# Mutations in an antibody Fv modelled against a halobacterial ferredoxin

The starting design was an antibody Fv set against an acidic face of a ferredoxin from Halobacteria. All structures and outcomes here were computed, and none was measured.

Target: MYDVTFHLEDATETVEIAPDEYVLEAAERADLDLPHSCRSGMCTSCVGELLEGELDGSEGTALPADRAADGYVLLCCAVPLADCEIRVGERVQNELLGLDAR

Starting design: VH: QVQLVESGGNVVQPGRSLRLSCTASGFTFSKFAMHWVRQAPDKGLEWVAIISYDGSEKFYADSVKGRFTISRDNSKDTLYLQMNSLRAEDTAVYYCAKDKYANVISELPAVWGQGTTVTVSS VL: DIQMTQSPSTLSASVGDRVTITCRASQSIYYRVAWYQQKPGKAPKLLIYKADRLRSGVPSRFSGSGSGTEFTLTISGLQPDDFATYYCQQYYDEATFGQGTKVEIK

The predicted pose of the binder on its target:
């Protein structure tokens, strides 16, 4: 089990997540309402930003490699490799899509 | 928790070869790109080489291209740097470093080892 | 290669001072800049990435700013532990570092 801390806009929440458990599923089990749509890595609705720790997000095929190199991960099909800190929410998707100036 | 330990640094004459090793622990080595970065005495940092997580891609600074070879053994969690045709300007502390994000090359060395010293002199 | 030009080369300051270090890129690198702290005989330590993202565990007196070609590292309220050499690094393309800024006690 890894401790995964979600950074929401005005709060943080920590959830224990198994190494073979998808991050989005674990967040939902803990009553976190994170953005999602396809749940299969075919869209970017479930994107988070890895701040600390290690995630395996290789199943997220909708995410371009240059965005993954900026620390973005599709949480619907990512699993933790260590304790993590992940920034989540609508603003993260806006950054990915270029809707946020920074 | 993440640890990188370099070894193999030595004093050698110009034109000789040397092999550096970096042993990794505390993370899933096979998921991360790895760097070599060097620092000459009283000088700044100079990137040397990077290898992708599976070893399929390798990139080198122009100053070492054709002389140095980066490699990895994911079954031993070990990174290597083979240094051939050594020159005096290769004298430096050599650091290995873990790239920040899994499964990609971000070019961002996030966690560094303590370094191993290579001295090339007559 | 993308060149990173760092200034000043050396900066003398006192505990409690606000210090600013500048790094200029030879082309736009958007926000893909990192800052490192290095103490004598030690490996560099990542402080800031993406221009302004503070690494977990780094004191909040460190901050970064900038985009495009000009970037700054600011230390507000310099502490004894902050006397070190600081490097900027771009990661838009193959990594290159600034020449370093040594921050020394006045």

Numbering is sequential along each chain, not by an antibody scheme. Binder residues are marked VH or VL, and unmarked residues belong to the target.

VH CDR-H3 lay against a short helix carrying Ala68, Ala69 and Asp70, while VL CDR-L2 met Glu49, Leu51 and Glu52 on a strand. Lysines and arginines from both chains formed salt bridges with Glu49, Glu52, Glu54, Asp56 and Asp70.

## Step 1: VH asparagine 103 to arginine and VH valine 104 to serine

VH Asn103 rested on Ser58, and VH Val104 on Ala68 and Ala69. Together, the mutations were predicted to be highly detrimental to binding. No reliable pose emerged, and the starting design was kept. Either the bulky arginine or the loss of a nonpolar contact with the helix could have been responsible.

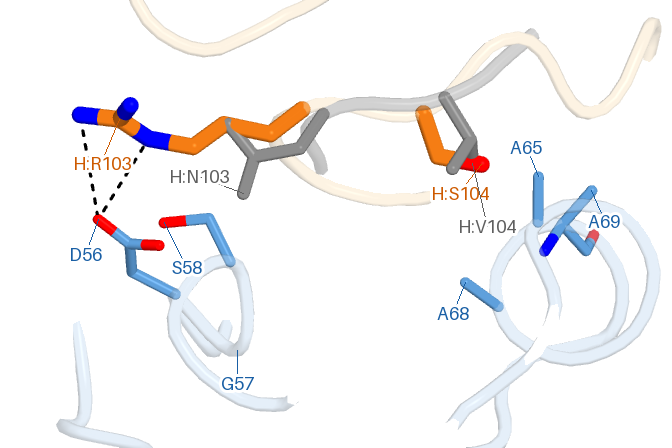
VH Asn103 to arginine and VH Val104 to serine near Ser58, Ala68 and Ala69, with old side chains gray, new ones orange and target residues blue. Only one of the repeated predictions is pictured each time, with dashes for its possible hydrogen bonds; the description keeps to bonds found in a majority of the models.

## Step 2: VL arginine 53 to serine

VL Arg53, in CDR-L2, formed a salt bridge with Glu49 but lay near the like charges of Arg87 and Arg102. The modelled interface after mutation was plausibly less stable, and serine was rejected. It only grazed Arg102, which lost its bonds to VL Lys50 and VL Asp52. Reaching Glu49 apparently mattered more than relieving repulsion.

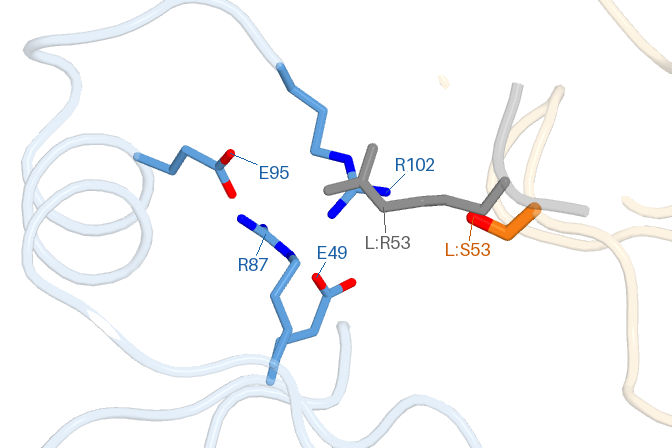
VL Arg53 to serine, with Glu49, Arg87 and Arg102.

## Step 3: VH tyrosine 101 to arginine

VH Tyr101, in CDR-H3, lay across Ala69, Asp70 and Gly71. The variant was predicted to be a poorer binder than the starting design and was dropped. Arginine hydrogen-bonded to the backbone of Ala69 and Asp70 but no longer packed against Asp70, and several VL contacts with Arg102 disappeared. A flat ring probably suited this helix end better than a flexible, charged chain.

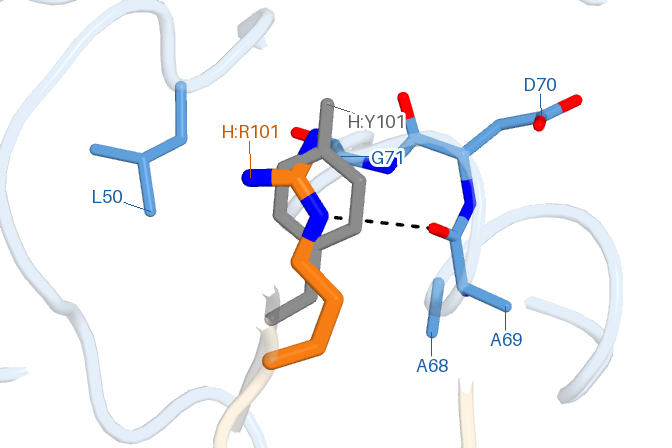
VH Tyr101 to arginine, with Ala69, Asp70 and Gly71.

## Step 4: VL arginine 55 to glutamate

VL Arg55, in CDR-L2, was paired with Glu52. With glutamate, the predicted interaction was strongly disfavoured, and the mutation was discarded. The complex could not be placed with confidence, probably because an attraction had become a repulsion between carboxylates.

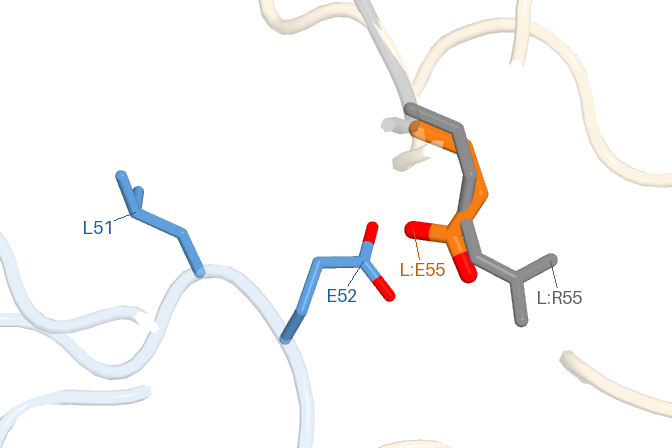
VL Arg55 to glutamate, laid onto the earlier design's pose beside Leu51 and Glu52.

## Step 5: VH lysine 31 to leucine and VL arginine 53 to aspartate

VH Lys31, in CDR-H1, bridged to Asp56 and touched Leu81, while VL Arg53 bridged to Glu49. The binder's predicted hold loosened, and neither mutation was kept. Leucine retained only the Leu81 contact. Aspartate paired with Arg102 but brought negative charge close to Glu49. Either change could explain the decline.

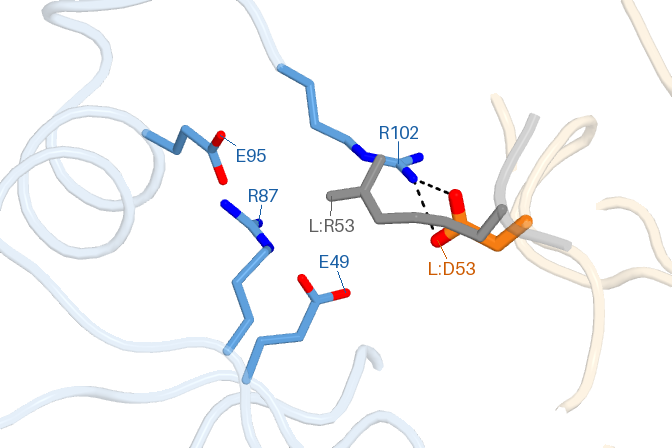
VL Arg53 to aspartate, with Glu49, Arg87 and Arg102.

## Step 6: VH valine 104 to phenylalanine

VH Val104 sat against Ala68 and Ala69. Phenylalanine was predicted to be severely detrimental to binding, so valine stayed. The variant had no dependable pose. Since alanines let a partner approach the helix closely, there may have been too little room for a ring.

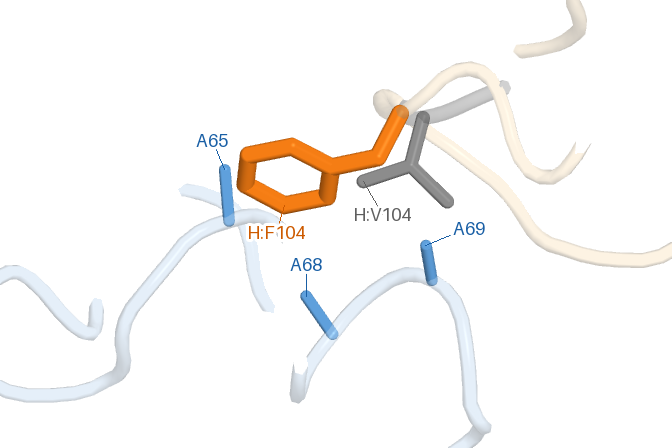
VH Val104 to phenylalanine, with Ala65, Ala68 and Ala69.

## Step 7: VL arginine 55 to tyrosine

VL Arg55 supplied the salt bridge to Glu52. With tyrosine, the computed interface was plausibly less stable, and the mutation was set aside. The ring found no lasting contact. Taken with step 4, this suggested that removing the positive charge was costly and reversing it more so.

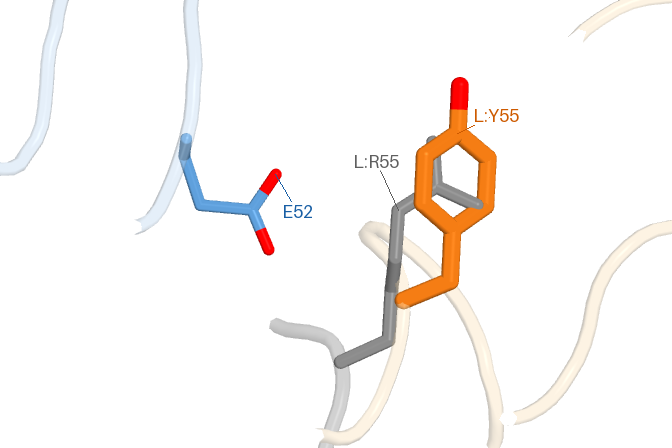
VL Arg55 to tyrosine, with Glu52.

## Step 8: VH phenylalanine 27 to glutamine and VH tyrosine 101 to glycine

VH Phe27, in CDR-H1, only brushed Glu54, whereas VH Tyr101 covered Ala69 to Gly71. The variant was predicted to bind far more poorly than the starting design and was rejected. No credible pose was found. Glycine removed the ring from the helix end, but glutamine may also have unsettled CDR-H1.

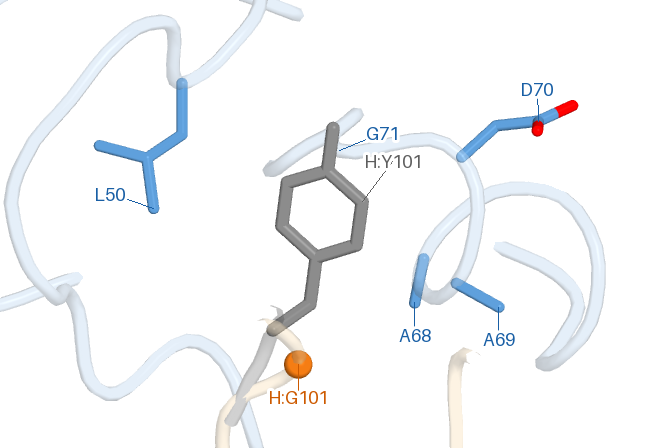
VH Tyr101 to glycine, with Leu50, Ala69, Asp70 and Gly71.

## Step 9: VL arginine 53 to proline

VL Arg53 reached across to Glu49. Under the proline variant, the modelled interaction was disfavoured, and the starting design again stood. Proline made no persistent contact, and VL Lys50 lost its backbone hydrogen bond to Arg102. Like serine, it was probably too short to engage Glu49.

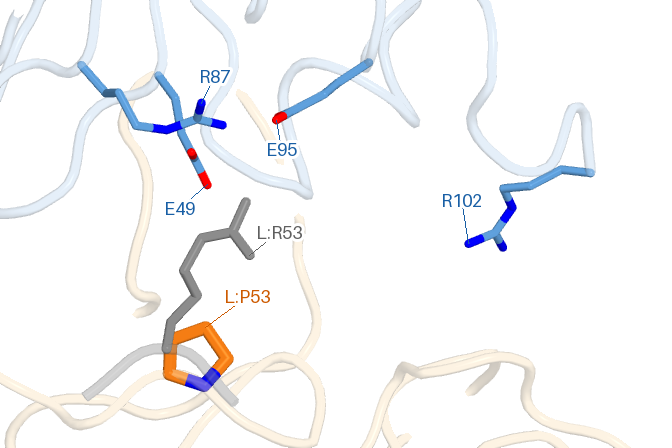
VL Arg53 to proline, with Glu49, Arg87 and Arg102.

## Step 10: VH glutamate 107 to tryptophan and VL tyrosine 31 to phenylalanine

VH Glu107, in CDR-H3, had no regular contact with the target. VL Tyr31, in CDR-L1, hydrogen-bonded to Asp70 and lay against it and Arg102. The predicted hold tightened, and this variant became the best design so far.

Tryptophan also stayed clear of the target, while phenylalanine packed against Asp70 and Leu99. VL Tyr30 gained contact with Asp100, and VL Arg32 moved against Arg102 despite their like charges, losing its hydrogen bond to the Asp66 backbone. Arg102 lost its bonds to VL Lys50 and VL Asp52. Removing an acid near an acidic target may have helped, as may the new packing, but neither mutation was tested alone.

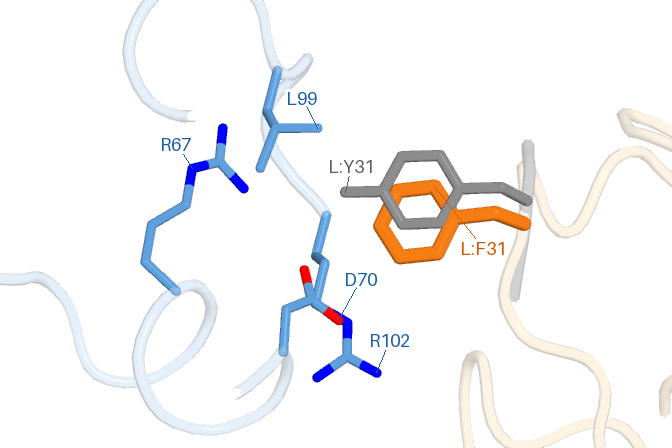
VL Tyr31 to phenylalanine, with Asp70, Leu99 and Arg102.

## Step 11: VH asparagine 103 to glycine and VL glutamate 94 to glycine

VH Asn103 touched Ser58, while VL Glu94, in CDR-L3, had no consistent target contact. The pair was predicted to be detrimental to binding and was not carried forward. Neither glycine engaged the target. VL Phe31 replaced VL Arg32 against Arg102, and VL Tyr30 left Asp100. Lost packing or floppier loops may have been the cause.

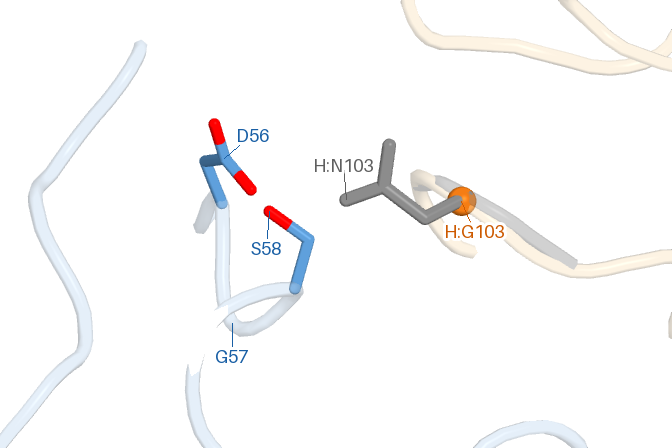
VH Asn103 to glycine, with Asp56, Gly57 and Ser58.

## Step 12: VH tyrosine 101 to phenylalanine and VH serine 106 to glycine

VH Tyr101 now touched Leu50 as well as Ala69 to Gly71, and VH Ser106 rested on Ala69. The modelled interface was plausibly much less stable, and both mutations were dropped. The pose became uncertain. The tyrosine hydroxyl may have mattered, or glycine may have loosened CDR-H3 where it met the helix.

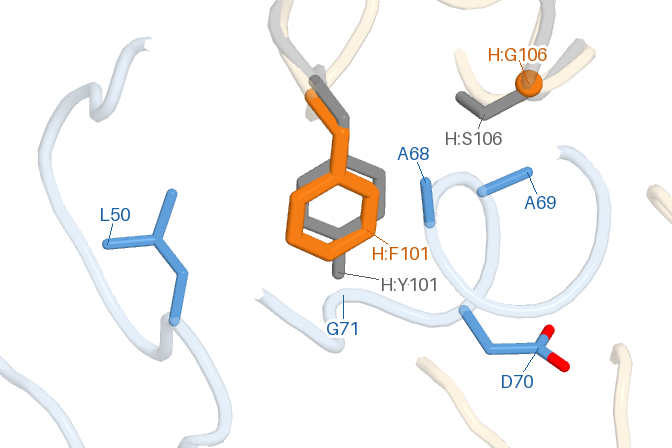
VH Tyr101 to phenylalanine and VH Ser106 to glycine, with Leu50, Ala69, Asp70 and Gly71.

## Step 13: VH phenylalanine 32 to leucine

VH Phe32, in CDR-H1, lay against Glu54 and Leu81. The variant was predicted to bind better than the best design so far and replaced it. Leucine kept only the Glu54 contact, and VH Lys31 stopped packing against Asp56 while retaining their salt bridge. However, VH Lys100 gained a hydrogen bond to the Leu51 backbone, and VL Arg53 a salt bridge to Glu95. A smaller, still nonpolar side chain may have let the neighbouring loops settle more favourably.

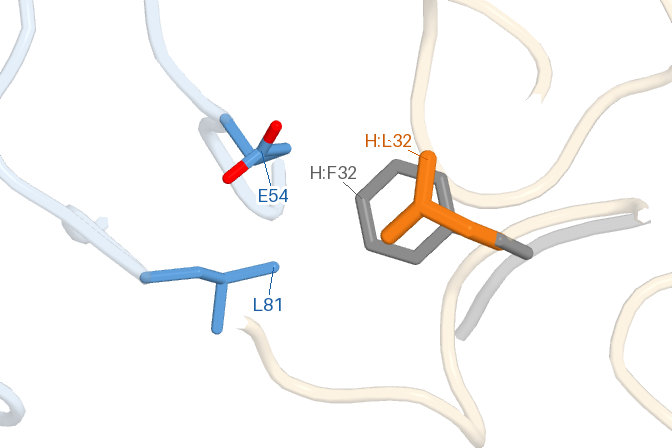
VH Phe32 to leucine, with Glu54 and Leu81.

## Step 14: VH lysine 98 to asparagine and VL aspartate 52 to glutamate

VH Lys98, at the base of CDR-H3, bridged to Glu54, while VL Asp52 no longer had a stable partner on the target. The predicted interaction was disfavoured, and the step 13 design was retained. Neither new residue held a contact, and VL Arg53 lost Glu95. New packing of VH Thr28 on Leu81, VL Tyr30 on Arg102 and VL Arg53 on Leu51 did not compensate. The lost Glu54 salt bridge was a likely cause, though it was not isolated.

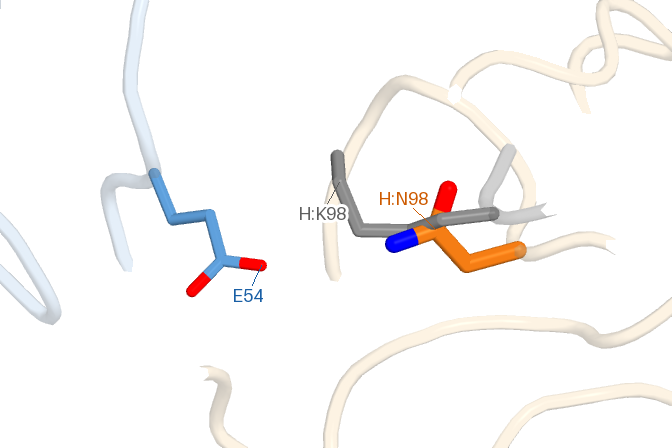
VH Lys98 to asparagine, with Glu54.

## Step 15: VH lysine 31 to isoleucine

VH Lys31 paired with Asp56 and leaned on Leu81. With isoleucine, the computed hold loosened, so lysine stayed. Like leucine in step 5, isoleucine touched only Leu81. This single mutation suggested that nonpolar packing could not replace the salt bridge.

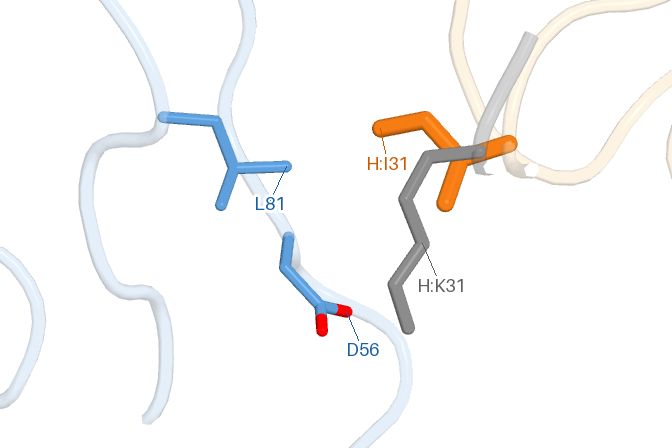
VH Lys31 to isoleucine, with Asp56 and Leu81.

## Step 16: VL arginine 53 to tyrosine and VL glutamate 94 to tyrosine

VL Arg53 bridged to Glu49 and Glu95 but remained near Arg87, and VL Glu94 stood apart from the target. The mutations were predicted to be beneficial for binding, and both entered the best design so far. VL Tyr53 hydrogen-bonded to Glu49 and packed against it and Leu51. Unlike serine, aspartate or proline, it thus engaged Glu49 favourably, and it carried no charge to repel Arg87. VL Tyr94 made no steady contact but removed another acid, so the gain could not be assigned to either mutation alone.

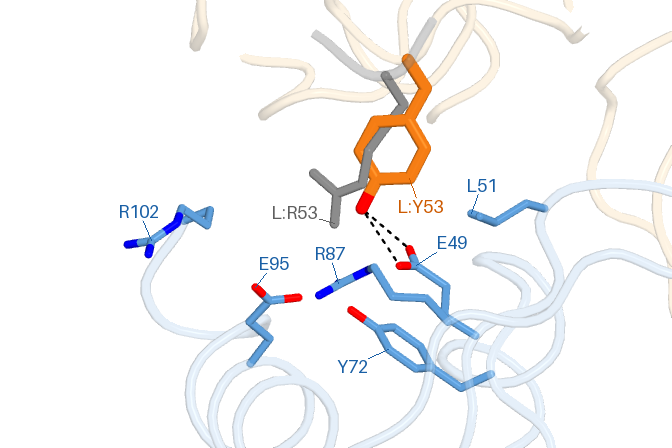
VL Arg53 to tyrosine, with Glu49, Leu51, Arg87 and Glu95.

## Step 17: VH leucine 32 to glutamine

VH Leu32 rested against Glu54. With glutamine, the predicted interface was plausibly less stable, and leucine was kept. Glutamine preserved the packing and added a hydrogen bond to Glu54, and VH Lys31 packed against Asp56 again. These contacts did not explain the decline, although partly burying a polar amide may have cost more than its bond returned.

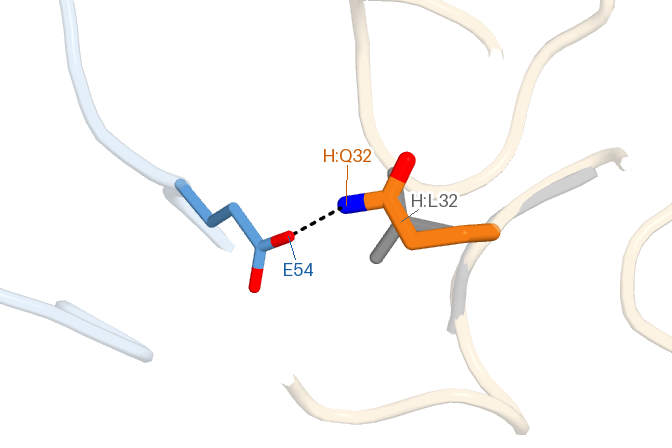
VH Leu32 to glutamine, with Glu54.

## The final design and what the target wanted

The best design overall came from step 16. It carried VH Leu32 and VH Trp107 with VL Phe31, VL Tyr53 and VL Tyr94. It was predicted to bind far better than the starting design, and its interface was modelled with confidence.

Final design: VH: QVQLVESGGNVVQPGRSLRLSCTASGFTFSKLAMHWVRQAPDKGLEWVAIISYDGSEKFYADSVKGRFTISRDNSKDTLYLQMNSLRAEDTAVYYCAKDKYANVISWLPAVWGQGTTVTVSS VL: DIQMTQSPSTLSASVGDRVTITCRASQSIYFRVAWYQQKPGKAPKLLIYKADYLRSGVPSRFSGSGSGTEFTLTISGLQPDDFATYYCQQYYDYATFGQGTKVEIK

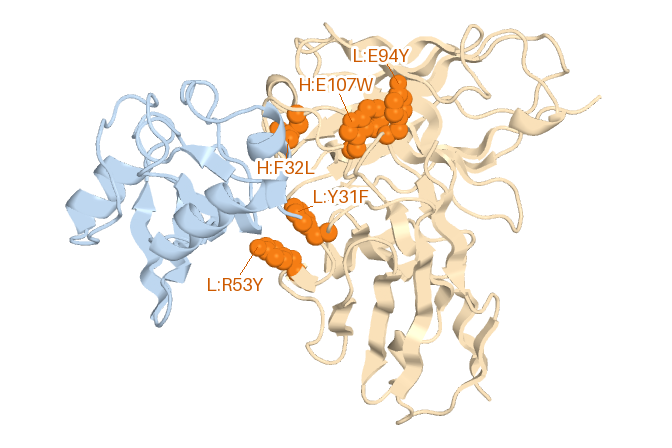
The final complex, with the target pale blue, the binder pale orange and side chains that differ from the start as orange spheres.

The predictions favoured positive side chains facing the target's acids: VH Lys31 at Asp56, VL Arg55 at Glu52 and, less directly tested, VH Lys98 at Glu54. VL Arg32 at Asp70 and VL Lys50 at Glu49 and Asp70 also persisted, as did bonds from VL Tyr49 to the Leu51 backbone and from VL Ser56 to Glu52, but these residues were never varied.

At the helix, the predictions favoured close packing by VH Tyr101 and the compact VH Val104, supported by VH Ser106. VH position 32 did best with a medium-sized nonpolar residue, and VL position 53 with one long enough to bond to Glu49, whether charged or not. Phenylalanine at VL position 31 and aromatics replacing the glutamates at VH position 107 and VL position 94 were favoured only as parts of paired mutations.

The predictions argued against placing acids opposite Glu49 or Glu52, trading salt bridges for nonpolar contact alone, or adding bulk against Ala68 and Ala69. Every variant that put glycine into CDR-H3 also fared worse, though each carried a second mutation. An added hydrogen bond was not enough by itself to improve predicted binding.